Researcher: The target is a DUF7716 domain-containing protein from Serratia.

Target sequence: MEEEIKMITLKLAEVLDNPEGIDWRHALYLPSNKETWNINVLALVMDPDDVDSDEPDADPEEVKKMGYMYVLTMQDVNSVVENIREQKNIISSEELYEALMFYYRNDAFIVV

Starting minibinder: QRRRFVDFLIRIARRFVSSPAFDQLIEIVEELIAEAKEAAEGGDEEAEELLWFLKRLLRRLKRIRRQQEQ

Here is the predicted structure of the unmutated complex.
């Protein structure tokens, strides 16, 4: 059976609130225009290897058609969330977003 | 342990992103991907895991290069 959920659409806040509920081999995609990024942006999550291309960094047609770009694996997202949760007991959605963006830009965990 | 090494490698790579050696690193990773893909086509599960890892590494390296160009 090839009838499976290929792509999940949800708010980035929802991804960050419970990233462990998402397949860790999937990737997070956000709009290509980074000026639209915020905690409320709609995110796409799907298998980054679901492509017909031989190019190792090709994106699935589904996300390209929506004007979305690859950001991080869900494994990376989980690591970011686990890291900030180890640093603070109470974490706002905006703090989760800032931690995610810091990791994306620097390939290092934020220190708070 | 593998994740910590990757993060360390990436931070080192960022320090030489403007060097020709960075593009050589990308080319090496692309070659390793091609080799891992051939092995994975033969059913080698370790090669499939390596392929997945190398593809993620390539995306991170290309992101770093793209950031440098801005």
């Amino acid at each position: 059976m090839e009838e499976e959920i290929k792509m999940i659409t949800l708010k980035l806040a929802e991804v960050l609130d419970n990233p462990e509920g998402i397949d860790w081999r999937h990737a997070l995609y956000l709009p290509s225009n980074k000026e639209t990024w915020n905690i409320n942006v709609l995110a796409l999550v799907m298998d980054p290897d679901d492509v017909d291309s031989d190019e190792p960094d090709a994106d699935p047609e589904e996300v390209k058609k929506m004007g979305y770009m690859y950001v991080l694996t869900m494994q990376d997202v989980n690591s970011v969330v686990e890291n900030i949760r180890e640093q603070k007991n109470i974490i706002s959605s905006e703090e989760l977003y800032e931690a995610l963006m810091f990791y994306y830009r620097n390939d290092a965990f934020i220190v708070v | 342990q593998r994740r910590r090494f990757v993060d360390f490698l990436i931070r080192i790579a960022r320090r030489f992103v403007s060097s020709p050696a960075f593009d050589q690193l990308i080319e090496i990773v692309e070659e390793l991907i091609a080799e891992a893909k051939e092995a994975a086509e033969g059913g080698d599960e370790e090669a499939e895991e390596l392929l997945w890892f190398l593809k993620r590494l390539l995306r991170r390296l290309k992101r770093i290069r793209r950031q440098q160009e801005q």

Modeller: All structures and binding outcomes here are computed predictions, not measurements.

Researcher: Take glutamine in place of the binder's Trp52, which lies in helix 3 against target Trp24, Arg25 and Thr73. Is that a gain-of-binding variant?

Modeller: No, it is predicted to lose a great deal of binding. No reliable pose emerges, probably because glutamine cannot cover the surface that the broad indole ring does.

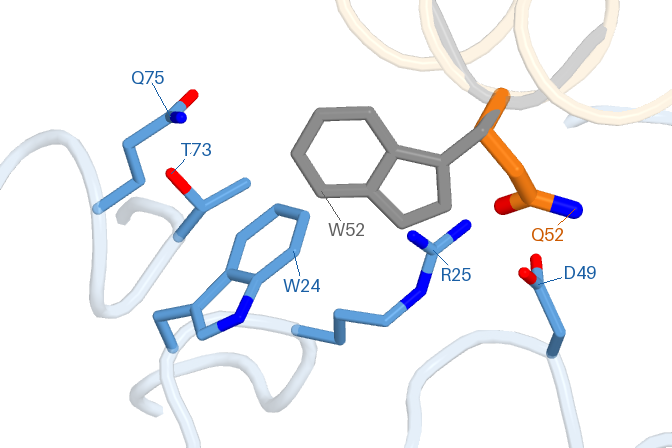
Glutamine (orange) in place of binder Trp52 (gray), with target residues including Trp24, Arg25 and Thr73 in blue. Here and below, any dashes link polar atoms that lie close in one sampled model; a bond that most other predictions lack is treated as absent in the text.

Researcher: Binder Arg63, also in helix 3, forms a salt bridge with target Asp107 and hydrogen bonds to the Val71 and Tyr104 backbone. What's the verdict on leucine in its place?

Modeller: Unfavorable: much weaker predicted binding, with no dependable placement. Leucine has neither the charge nor the hydrogen-bond donors that this site seems to need.

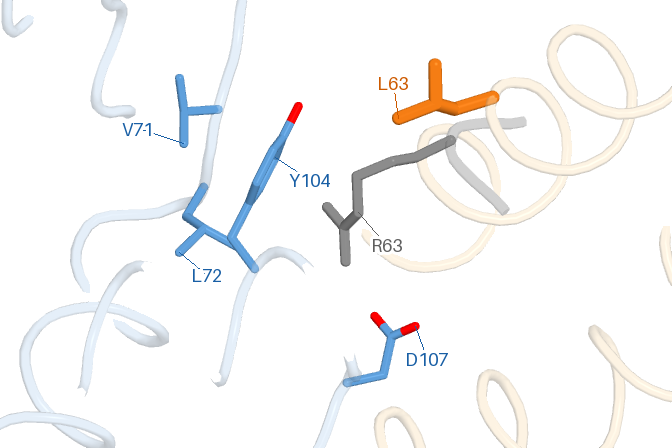
Leucine in place of binder Arg63, with target Val71, Tyr104 and Asp107.

Researcher: Would you expect arginine in place of Leu58, a helix 3 residue resting on target Pro56, to help engagement?

Modeller: No, it should hinder engagement severely. The pose becomes uncertain, and a long, charged side chain is presumably a poor partner for proline's nonpolar ring.

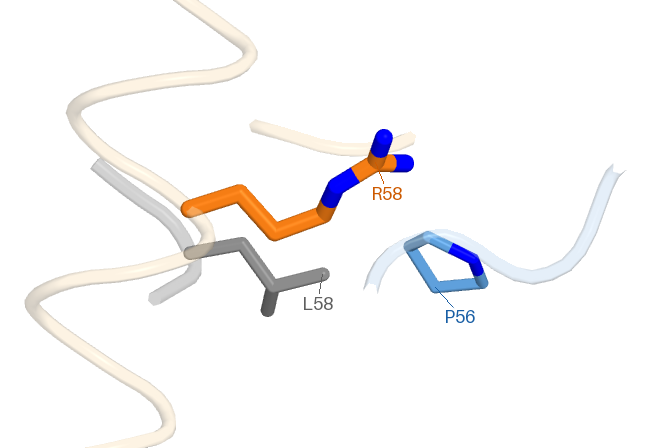
Arginine in place of binder Leu58, with target Pro56.

Researcher: Binder Arg59 pairs with target Asp59, lies against Asp57 and Tyr70, and hydrogen bonds to the Asp57 and Ala58 backbone. How would you classify binding with threonine in its place?

Modeller: Sharply decreased, in the prediction, with no convincing complex. Threonine is uncharged and probably too short to reach those partners.

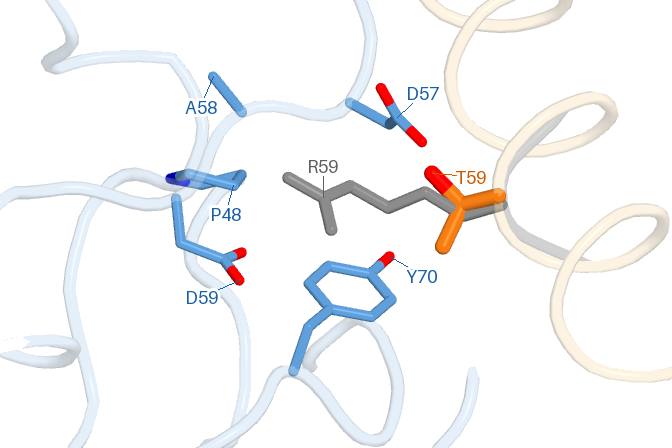
Threonine in place of binder Arg59, with target Asp57, Ala58, Asp59 and Tyr70.

Researcher: Combine glutamate in place of Lys37, which grazes target Asp54 from helix 2, with alanine in place of Leu58, the partner of target Pro56. Does that hurt binding?

Modeller: Yes, modelled binding suffers badly, and no trustworthy pose remains. Glutamate may repel the aspartate and alanine may leave the proline uncovered, but their effects cannot be separated.

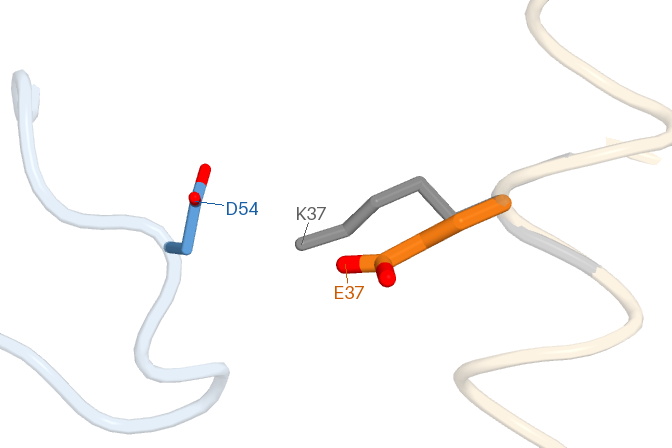
Glutamate in place of binder Lys37, with target Asp54.

Researcher: Binder Phe53, in helix 3, has no consistent target contact. Tighter or looser with tyrosine in its place?

Modeller: Tighter, by prediction. Tyrosine sits against target Gln75 and hydrogen bonds to it, so the added hydroxyl appears to give the ring a polar partner. This variant becomes the incumbent, the base for further mutations.

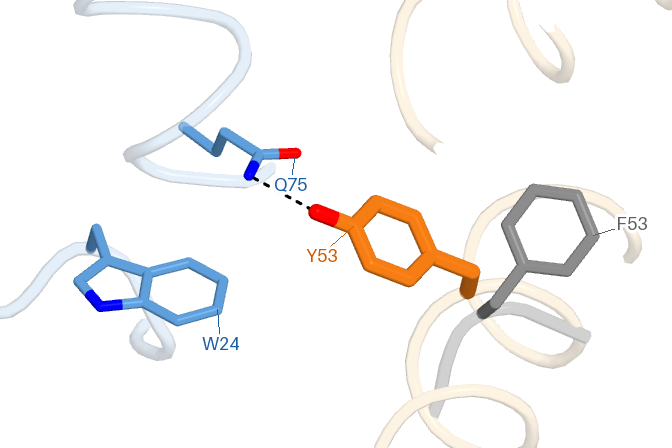
Tyrosine in place of binder Phe53, with target Trp24 and Gln75.

Researcher: The incumbent's Trp52 covers target Trp24, Arg25, Thr73 and Gln75. Does serine in its place gain binding?

Modeller: No, the computed loss is large. As with glutamine, the binder finds no clear pose, which again suggests a need for a broad ring.

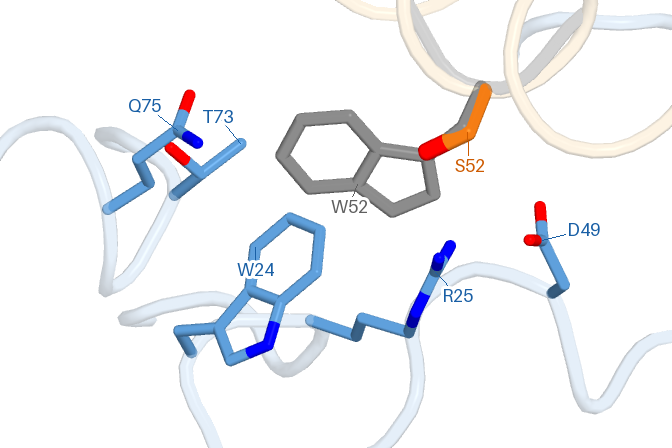
Serine in place of binder Trp52, with target Trp24, Arg25, Thr73 and Gln75.

Researcher: What's the verdict on glutamine in place of Arg3, in helix 1, plus tryptophan in place of Tyr53? Both old residues touch target Gln75, and the arginine also hydrogen bonds to target Ser79.

Modeller: Unfavorable: weaker predicted binding, so the incumbent stays. The glutamine touches target Ser79 and hydrogen bonds to Asp76 and Tyr103, while the tryptophan makes no lasting contact. Losing the tyrosine's hydrogen bond may be the cost, though this pair alone cannot establish that.

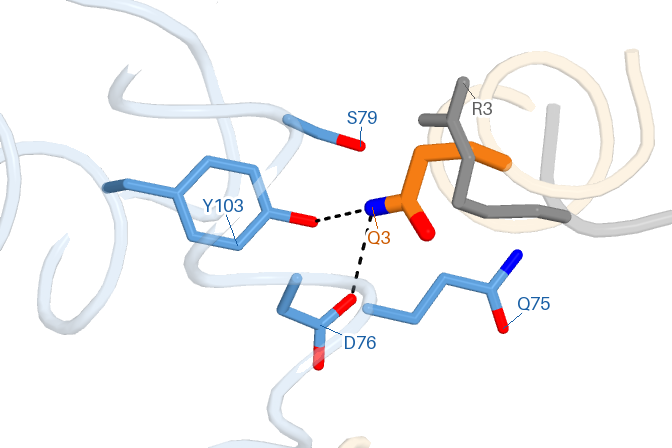
Glutamine in place of binder Arg3, with target Gln75, Asp76, Ser79 and Tyr103.

Researcher: Binder Arg11, in helix 1, brushes target Asp107, and binder Ile33, in helix 2, leans on target Pro56. Would phenylalanine in place of Arg11 with alanine in place of Ile33 help?

Modeller: No, they are expected to hinder engagement. Neither new residue holds a target contact. Lost packing on the proline, lost positive charge near the aspartate, or both could be responsible.

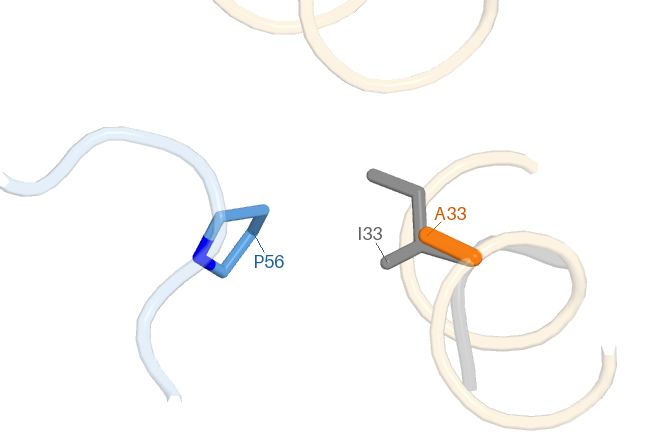
Alanine in place of binder Ile33, with target Pro56.

Researcher: Classify the effect of methionine in place of Arg59, the binder's salt-bridge partner for target Asp59.

Modeller: Predicted binding is decreased. Methionine still lies against target Asp57 and Tyr70, but the salt bridge and backbone hydrogen bonds disappear. Taken with threonine, this suggests that length preserves the packing, while the full interaction needs arginine's charged tip.

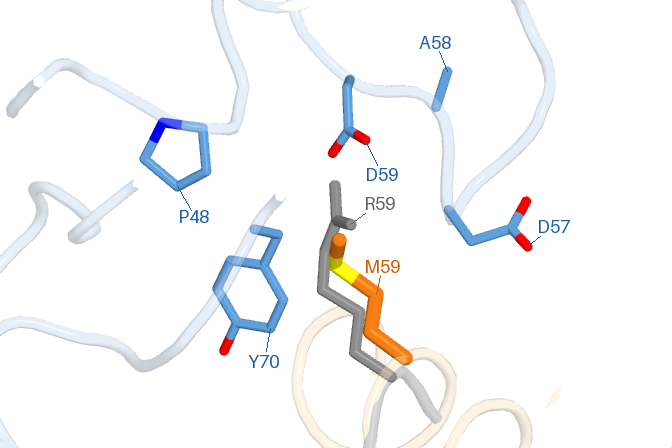
Methionine in place of binder Arg59, with target Asp57, Asp59 and Tyr70.

Researcher: Binder Ile64, in helix 3, only just reaches target Asp107. Does lysine in its place hurt?

Modeller: Yes, it hurts computed binding, even though lysine forms a salt bridge with target Asp107 and hydrogen bonds to the Arg105 backbone. The contacts don't explain this loss.

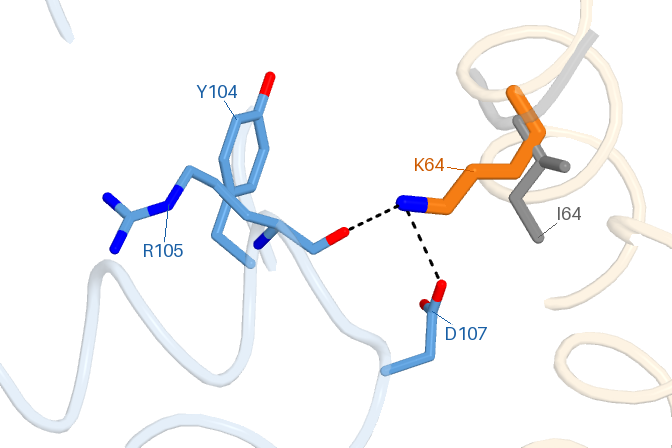
Lysine in place of binder Ile64, with target Arg105 and Asp107.

Researcher: Consider glutamine in place of Arg3 on its own, where arginine contacts target Gln75 and Ser79. Tighter or looser?

Modeller: Tighter in the model, making this the incumbent. Glutamine keeps both contacts, and binder Arg60 gains packing against target Asp107, though the reason for the improvement is unclear. It does implicate tryptophan at binder position 53 in the earlier pair's loss.

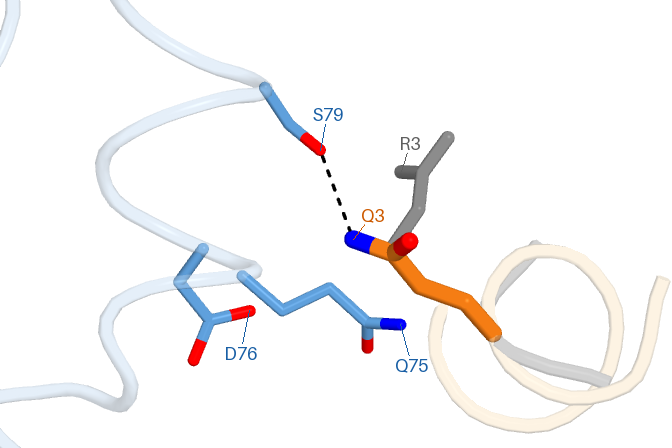
Glutamine in place of binder Arg3, with target Gln75, Asp76 and Ser79.

Researcher: Is aspartate in place of Arg63 a gain-of-binding mutation? The arginine engages target Val71, Tyr104 and Asp107.

Modeller: No, predicted binding falls steeply. Aspartate hydrogen bonds to target Tyr104, but the salt bridge is gone, and binder Arg60 loses its bonds to target Asp76 and Tyr103. As with leucine, the likely problem is removing a long, positive side chain beside target Asp107.

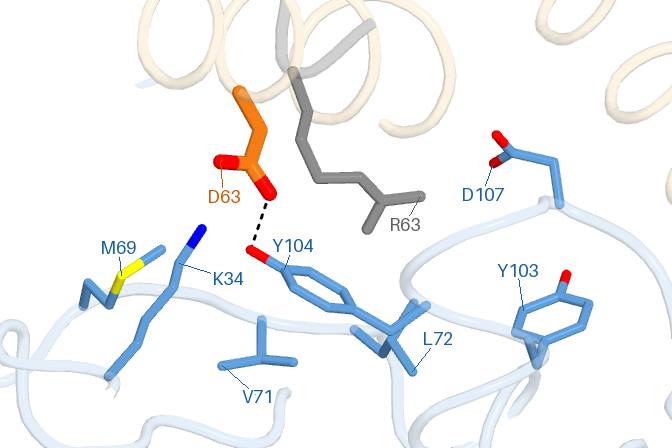
Aspartate in place of binder Arg63, with target Val71, Tyr103, Tyr104 and Asp107.

Researcher: Binder Ile10, in helix 1, rests on target Asp107, and binder Lys62, in helix 3, pairs with target Asp57. What's the verdict on valine in place of Ile10 with arginine in place of Lys62?

Modeller: Favorable: stronger predicted binding, and both mutations join the incumbent. Arginine bridges target Glu55 as well as Asp57. Valine only skims target Tyr103 and Asp107, while binder Asp7 gains hydrogen bonds to target Ser79 and Tyr103. The extra charge pairing or a resettled helix 1 could each contribute, but neither mutation is isolated.

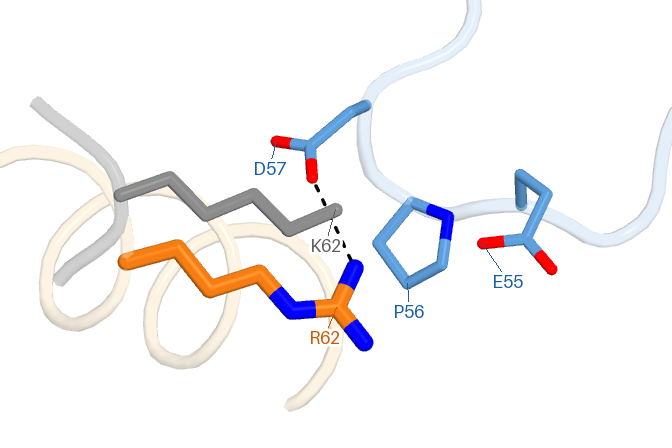
Arginine in place of binder Lys62, with target Glu55, Pro56 and Asp57.

Researcher: Would you expect aspartate in place of Glu49, which meets target Trp24 from helix 3, to help?

Modeller: No, it is expected to hinder engagement greatly. The shorter side chain trades target Trp24 for a salt bridge with Arg25, and binder Asp7 loses its hydrogen bond to target Ser79 and its packing against Tyr103 and Phe109. Perhaps the new pairing shifts the binder at helix 1's expense.

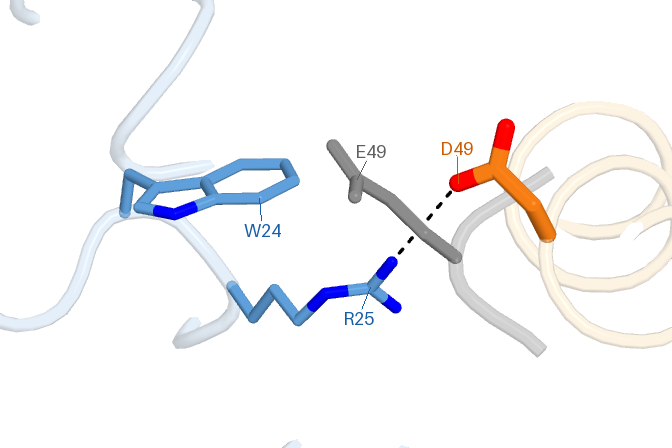
Aspartate in place of binder Glu49, with target Trp24 and Arg25.

Researcher: How would you classify methionine in place of binder Leu58, which sits against target Pro56?

Modeller: Modelled binding is greatly decreased. Methionine still touches the proline, but binder Asp7 loses those same contacts with target Ser79, Tyr103 and Phe109. Alongside the arginine and alanine variants, this hints that leucine's branched shape matters beyond being nonpolar.

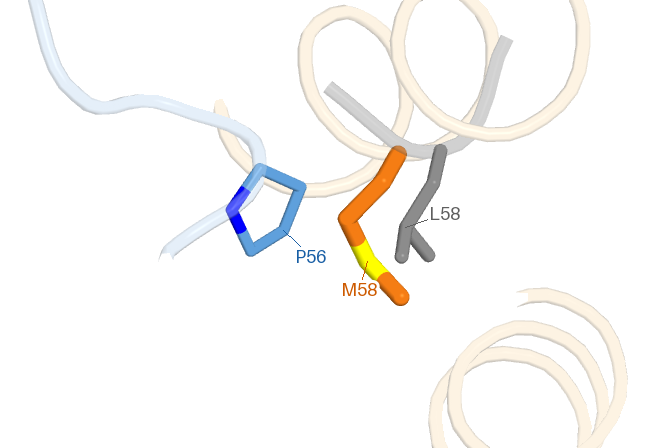
Methionine in place of binder Leu58, with target Pro56.

Researcher: Which design is best overall?

Modeller: The incumbent carrying Gln3, Val10, Tyr53 and Arg62, which is predicted to bind far better than the start, with a confidently modelled interface.

Its sequence: QRQRFVDFLVRIARRFVSSPAFDQLIEIVEELIAEAKEAAEGGDEEAEELLWYLKRLLRRLRRIRRQQEQ

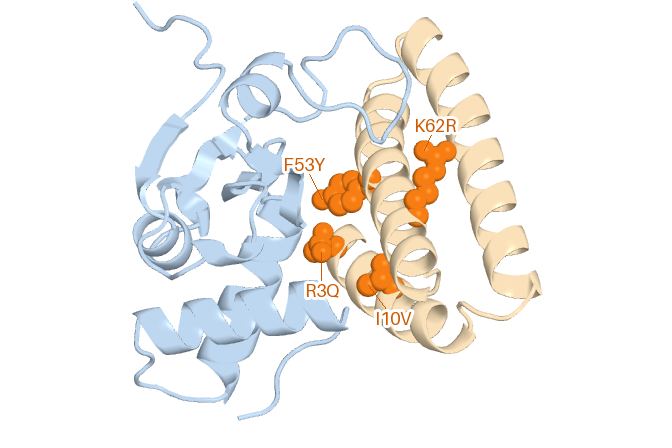
The final complex, with the target pale blue, the binder pale orange and side chains that differ from the start as orange spheres.

Researcher: What does this target want from a binder?

Modeller: The predictions favor arginines along helix 3 facing the target's acidic loops: binder Arg59 and Arg62 toward target Glu55, Asp57 and Asp59, and binder Arg60 and Arg63 toward target Asp107. They also favor particular shapes, with the binder's broad Trp52 and full-length Glu49 against target Trp24, and its branched Leu58 on target Pro56. Near target Gln75, they prefer neutral hydrogen-bonding side chains, tyrosine at binder position 53 and glutamine at 3.

They disfavor shrinking binder Trp52, replacing its Leu58, or removing the positive charge at positions 59 and 63. An added salt bridge is no guarantee: binder Lys64 and Asp49 each form one, and both lower predicted binding.